The starting design is a 67-residue minibinder that lays its third and fourth helices against a GNAT family acetyltransferase from an unclassified Erwinia.

Target sequence: MSNAVNNVQVREATSGDIPSLLSLLAKYHTNTISDHERDQGFVTTNINAEQLASLIADERGVIVSSDADGRVVGFIIAGSWQFLSRWPMFEYMAGELDKYQVGGLTLNVDNSYQYGPICVDSAWRGRGLAEAMIDAHCAIFRQKYKVLVTFVNEINPRSMHFHLNKVGLASAGGFSFNNNQYQMLVRML

Starting binder: MEEEFEKVKERVLKIVKDPRFWSLSEDERFDYVLEIYRILYKIFGSDPELRRQLLELFLMIMEMIDN

Co-folded model of the target and the binder:
Amino acid sequence: MSNAVNNVQVREATSGDIPSLLSLLAKYHTNTISDHERDQGFVTTNINAEQLASLIADERGVIVSSDADGRVVGFIIAGSWQFLSRWPMFEYMAGELDKYQVGGLTLNVDNSYQYGPICVDSAWRGRGLAEAMIDAHCAIFRQKYKVLVTFVNEINPRSMHFHLNKVGLASAGGFSFNNNQYQMLVRML
Amino acid sequence: MEEEFEKVKERVLKIVKDPRFWSLSEDERFDYVLEIYRILYKIFGSDPELRRQLLELFLMIMEMIDN
Repeated sequence: MSNAVNNVQVREATSGDIPSLLSLLAKYHTNTISDHERDQGFVTTNINAEQLASLIADERGVIVSSDADGRVVGFIIAGSWQFLSRWPMFEYMAGELDKYQVGGLTLNVDNSYQYGPICVDSAWRGRGLAEAMIDAHCAIFRQKYKVLVTFVNEINPRSMHFHLNKVGLASAGGFSFNNNQYQMLVRML
Repeated sequence: MEEEFEKVKERVLKIVKDPRFWSLSEDERFDYVLEIYRILYKIFGSDPELRRQLLELFLMIMEMIDN
């Protein structure tokens, strides 16, 4: 799908975007309850400049929407299971991957990766930016991986609806972690 | 709990049949049903089957709002 907004560029992040990314992450963190965004909230709480630089340079894992002044107004963060396993939930899921089959493939840390979080600044929502960033992200990641994996907390049916109906993900099954119920959502790239 | 859930399901479905609900903005409709969902999730979410049915119901409602 095409980029549908005036004066907004959807592109891969560069190191120059890191201050603006950190600013939006900090704003996003303070608003997490209001936006029902706890799916990958611990990434947004704990990711730092050096980790962002590593995802940008080594994994091409950061897509941004930037305004006419170059400020980041939206982002996707994605990365390898190796990178993300520094967080306990991703470490848990990386060890569980072989229990899942998608499109005839048994998942593993080499054929799949973790997508998320995705954020669009509240002032910029409703303009197709999330969809455009997802398309740009997938065009990059299908070159290395077969399967996109994410998870959504069942307390967030709006996020679940978006991923199932707008992004075209499918549920691979539910799981529990830290007293929360999640759905693993997947897509063959 | 199953009988109680069916009564709640009927009450929830009346919301989306109410013209006043559809006069709200799209964001207001999402926020309204999400608050209801979270209340019901606390009540029924410990039962895996009712939790599944609750999620399916509200995913259907979210699709109705979006379309």

Binder helix 3 runs along the target's Glu154–Asn156 loop and on to Pro157 and Arg158 in the adjoining helix. Binder helix 4 reaches from Glu154 and Gln181 across Met160 and His161 to Lys166. Three-digit positions always belong to the target, and all changes are in the binder. Every structure and outcome here is computed, not measured.

What does Met62Ile do? This helix 4 methionine rests against Pro157, Arg158 and His161.

Prediction: Binding is stronger, and this becomes the best design so far. Isoleucine keeps the same partners, and its stiffer, branched side chain may fit them more snugly. Binder Glu63 gains a hydrogen bond to His161, although Asp27 and Arg38 lose polar contacts.

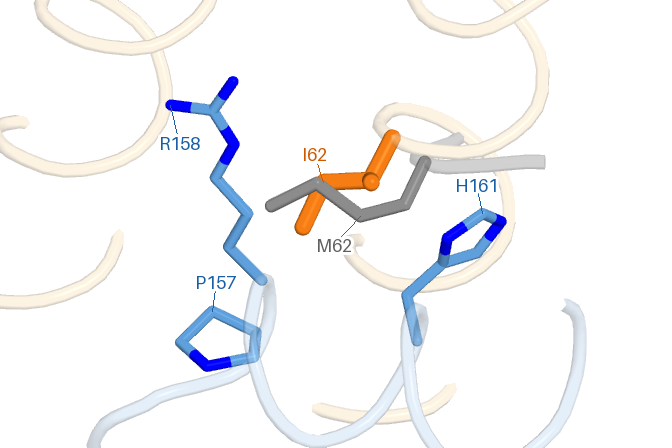
Met62Ile beside Pro157, Arg158 and His161, with the old side chain gray, the new one orange and target residues blue. In every panel, a dashed line is a polar contact in that particular model; the description keeps to bonds found in a majority of the models.

With Ile62 in place, what about Gln53Arg? The glutamine, on helix 4, has no lasting contact with the target.

Prediction: The effect is neutral, so Gln53 stays. Arginine finds no partner either.

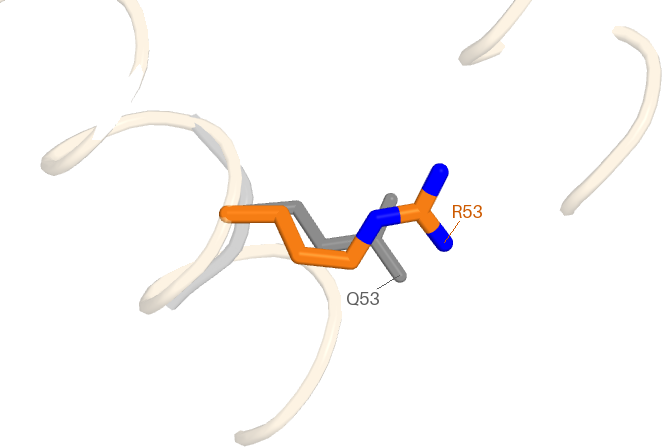
Gln53Arg, with no target residue near enough to draw.

How does Phe30Gln + Arg51Ser + Leu55Trp fare? On helix 3, Phe30 leans on Arg158. On helix 4, Arg51 makes a salt bridge with Glu154 and a hydrogen bond to Gln181, while Leu55 touches Glu154 and Pro157.

Prediction: The combination is expected to hurt and is dropped. Tryptophan reaches Met160, Leu164 and Gln183, but glutamine only grazes Arg158, and serine offers just a hydrogen bond to Glu154. The lost charge pair may matter, though no single change can be blamed.

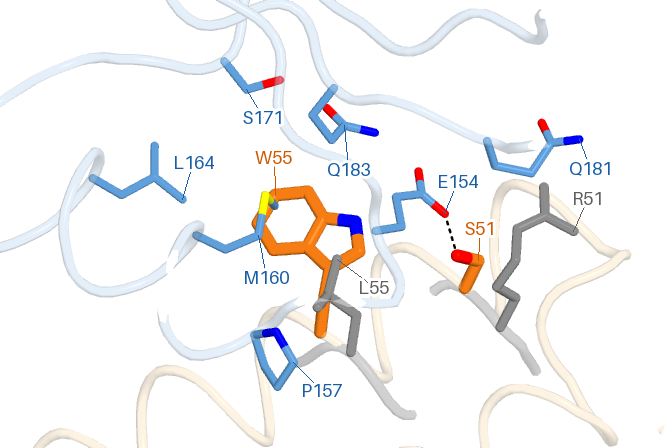
Leu55Trp and Arg51Ser amid Glu154, Pro157, Met160, Leu164, Gln181 and Gln183.

What comes of Asp27Ala + Leu59Phe + Asp66Met? Asp27, on helix 3, now only brushes Arg158. On helix 4, Leu59 covers Pro157, Met160 and His161, and Asp66 touches His161 and pairs with Lys166.

Prediction: Binding is weaker, so these are left behind. Alanine makes no steady contact, phenylalanine trades Pro157 for Leu164, and methionine meets Lys166 without a complementary charge. Binder Glu63 takes over that salt bridge, so crowding by the ring is another possible cause.

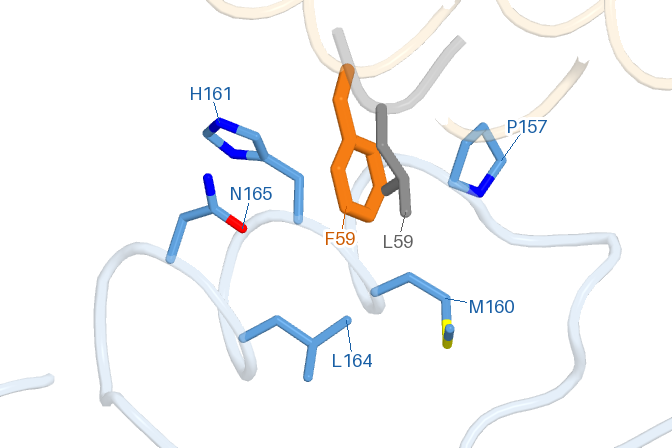
Leu59Phe near Pro157, Met160, His161, Leu164 and Asn165.

What if the only change is Asp66Glu, lengthening the acid that meets His161 and Lys166?

Prediction: Little changes, and Asp66 remains. Glutamate hardly reaches either partner, which suggests that these contacts contribute little.

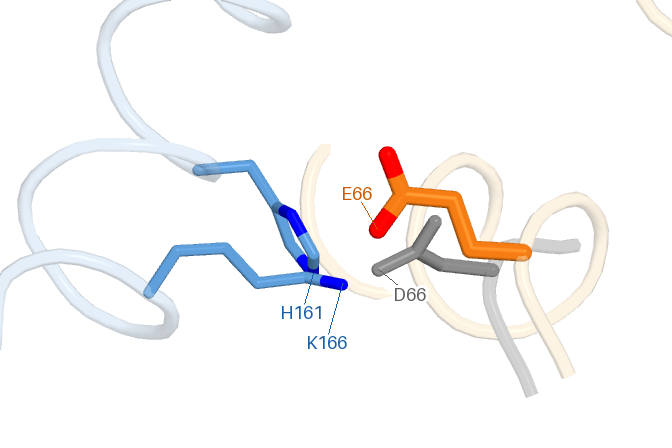
Asp66Glu with His161 and Lys166.

What happens with Tyr41Arg? This helix 3 ring lies against Glu154 and Ile155.

Prediction: The effect is negative, and tyrosine stays. Arginine keeps both contacts and even adds a salt bridge to Glu154 and a hydrogen bond to Gln181. A flat ring probably covers this loop better than a flexible, charged chain that is costly to pull out of water.

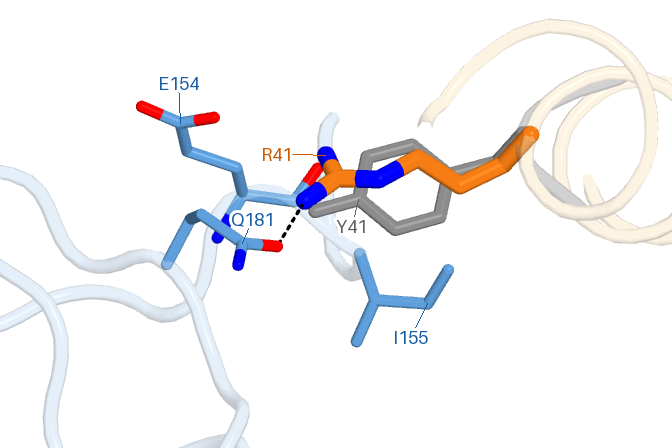
Tyr41Arg beside Glu154, Ile155 and Gln181.

Does Lys42Gln matter? The lysine, also on helix 3, holds no steady contact with the target.

Prediction: Binding is about the same, and the change is not kept. Glutamine is equally unengaged.

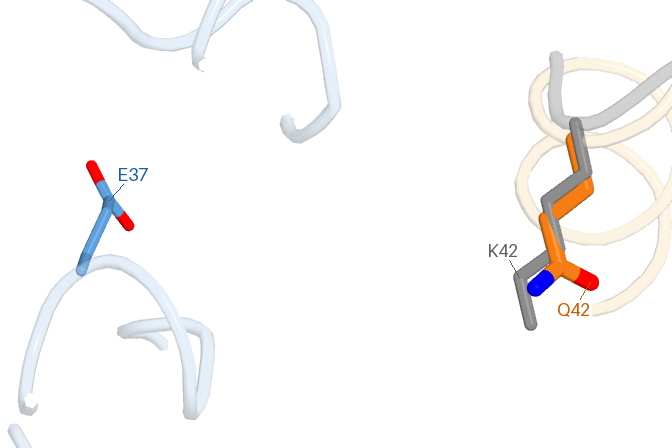
Lys42Gln with the target's Glu37.

What is the effect of Tyr37Val? From helix 3, this tyrosine hydrogen-bonds to the backbone of Glu154 and nestles against Ile155 and Pro157.

Prediction: Binding is much weaker, so Tyr37 stays. Valine touches only Ile155. It is apparently too short to reach the proline, and its side chain cannot make the hydrogen bond.

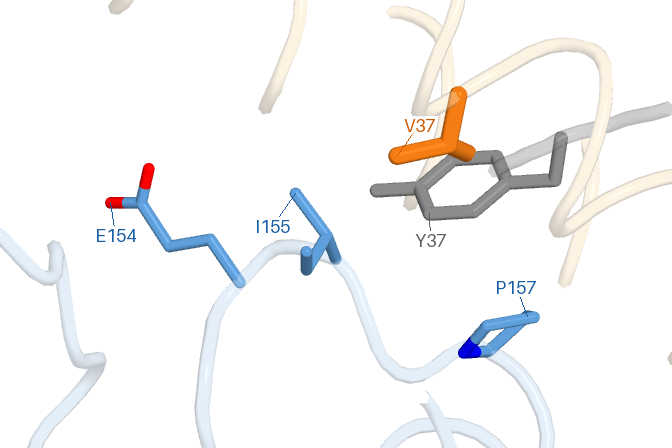
Tyr37Val with Glu154, Ile155 and Pro157.

And Tyr37Val + Leu55Lys + Asp66Gln? This alters the same tyrosine, the leucine against Glu154 and Pro157, and the acid by His161 and Lys166.

Prediction: The effect is strongly negative, and the set is discarded. The binder has no reliable modelled placement, so new contacts cannot be read. Valine was already damaging alone, leaving the other changes' share unclear.

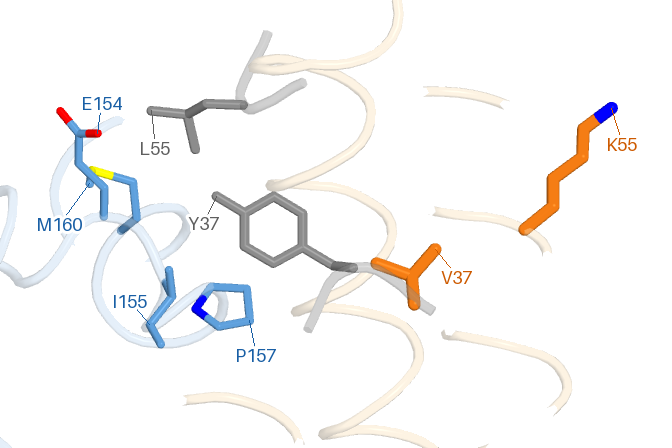
Tyr37Val and Leu55Lys near Glu154, Ile155, Pro157 and Met160.

Where does Glu63Arg lead? This helix 4 glutamate hydrogen-bonds to His161.

Prediction: The charge reversal is expected to hurt badly, and Glu63 is retained. Arginine still touches His161 but loses the hydrogen bond, and binder Leu55 slips off Pro157. A positive charge may also be unwelcome near Lys166.

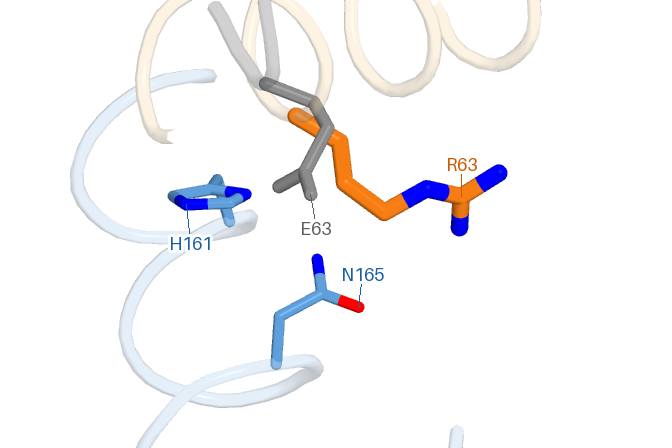
Arginine replacing glutamate in Glu63Arg, beside His161 and Asn165.

How about Leu24Met + Phe30Leu + Leu34Glu? Leu24 sits in a loop without steady target contact. On helix 3, Phe30 touches Arg158, and Leu34 touches both Pro157 and Arg158.

Prediction: The effect is positive, and all three join Ile62 in the best design so far. Met24 stays uninvolved, while Leu30 and Glu34 preserve the old contacts. Glu34 and binder Asp31 now form salt bridges with Arg158, and binder Arg38 regains its hydrogen bond to the Ile155 backbone. Better charge matching is a plausible explanation, though no change was tested alone.

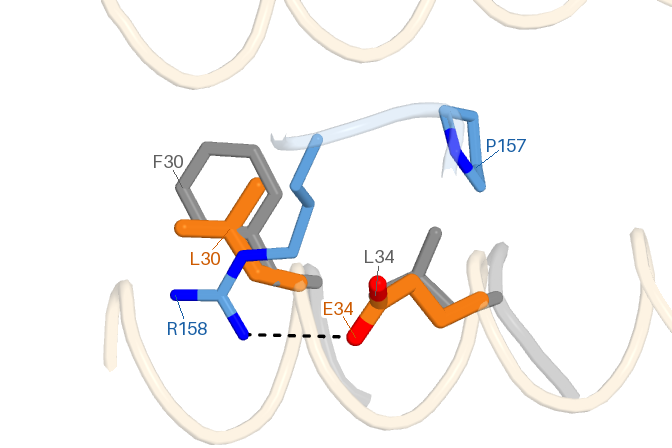
Leu34Glu and Phe30Leu beside Pro157 and Arg158.

On this new background, what does Tyr37Trp do? The tyrosine contacts Glu154, Ile155 and Pro157, still hydrogen-bonding to the Glu154 backbone.

Prediction: Binding comes out far weaker, and tyrosine is kept. Tryptophan hydrogen-bonds to the backbones of Glu154 and Ile155 but no longer nestles against Ile155. The contacts hardly explain so large a drop; perhaps the bigger ring fits awkwardly.

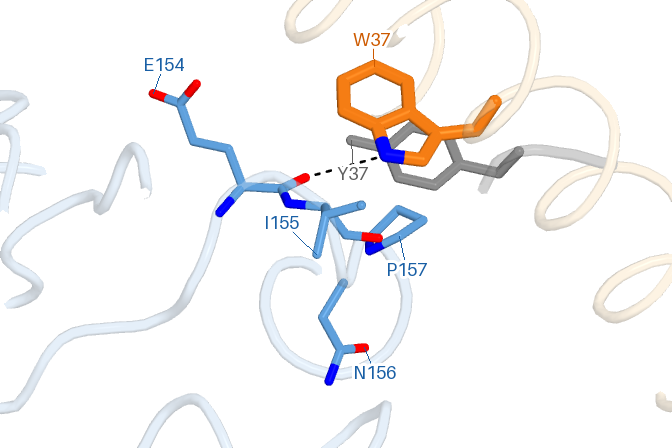
Tyr37Trp among Glu154, Ile155, Asn156 and Pro157.

What follows from Tyr41Phe + Ser46Gly + Asp47Asn? Tyr41 covers Glu154 and Ile155, while the other two occupy a loop with no lasting target contact.

Prediction: There is no real difference, and the set is not adopted. Phenylalanine keeps both contacts and the loop stays unengaged, suggesting that the ring matters more than its hydroxyl.

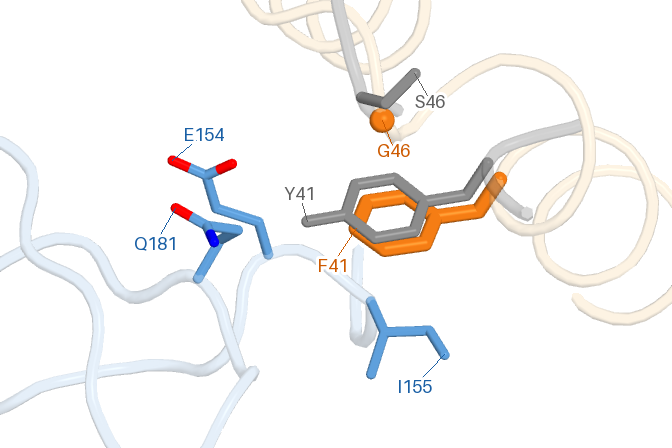
Tyr41Phe and Ser46Gly, shown with Glu154, Ile155 and Gln181.

How does Tyr32Leu turn out? This helix 3 tyrosine does not steadily touch the target.

Prediction: Binding is essentially unchanged, so Tyr32 remains. Leucine also stays out of the interface.

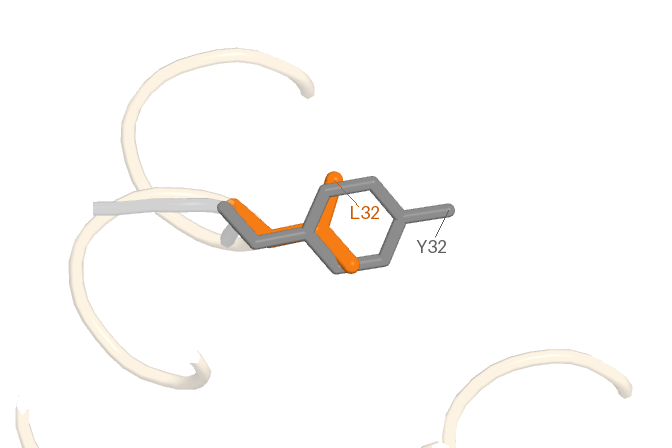
Tyr32Leu, with no target residue within drawing range.

What results from Glu34Asp + Tyr37His + Leu55Ile? Glu34 touches Pro157 and pairs with Arg158, Tyr37 meets Glu154, Ile155 and Pro157, and Leu55 now rests on Met160.

Prediction: Binding is weaker, and none is carried forward. Aspartate keeps the salt bridge but loses Pro157, histidine moves its backbone hydrogen bond from Glu154 to Ile155, and isoleucine swaps Met160 for Pro157. Binder Arg38 also loses hydrogen bonds to Ile155 and Asn156. Shorter side chains at 34 and 37 may fit less well, but the causes cannot be separated.

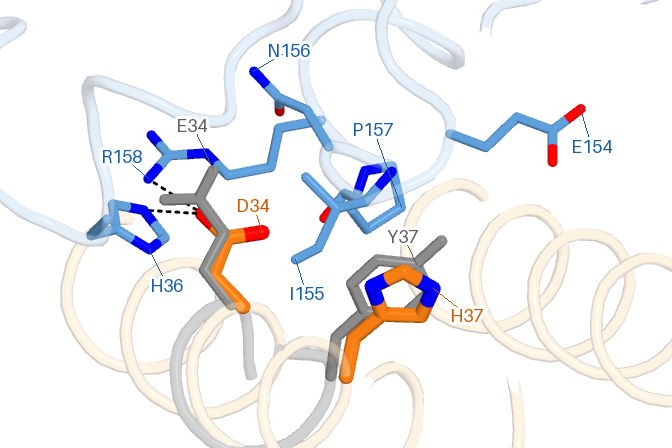
Tyr37His and Glu34Asp with the target's His36 and its Glu154–Arg158 stretch.

The best design overall carries Leu24Met + Phe30Leu + Leu34Glu + Met62Ile. Its interface is confidently modelled, and its predicted binding is much stronger than the starting design's.

Final binder: MEEEFEKVKERVLKIVKDPRFWSMSEDERLDYVEEIYRILYKIFGSDPELRRQLLELFLMIIEMIDN

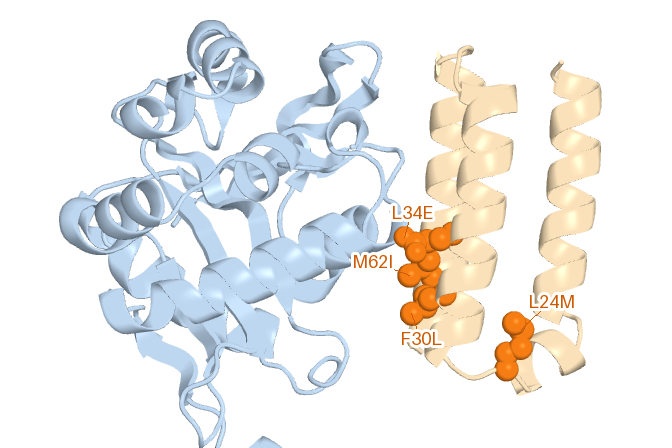
The final complex, with the target pale blue, the binder pale orange and changed side chains as orange spheres.

So what does this target want? The predictions favor tyrosine at binder position 37, lying against Ile155 and Pro157 and hydrogen-bonding to the Glu154 backbone, with an aromatic ring at 41 beside it. They favor isoleucine at 62 against Pro157, Arg158 and His161, and glutamate at 63 facing His161. With less certainty, they favor acids at 31 and 34 and leucine at 30 around Arg158, leucines at 55 and 59 over Met160, Arg51 paired with Glu154, and Arg38 hydrogen-bonded to the target's loop.

They argue against shrinking or enlarging Tyr37 and against arginine at 41 or 63. Changes confined to positions outside the interface offer little predicted benefit, and even an extra salt bridge or hydrogen bond need not make up for a poorer fit.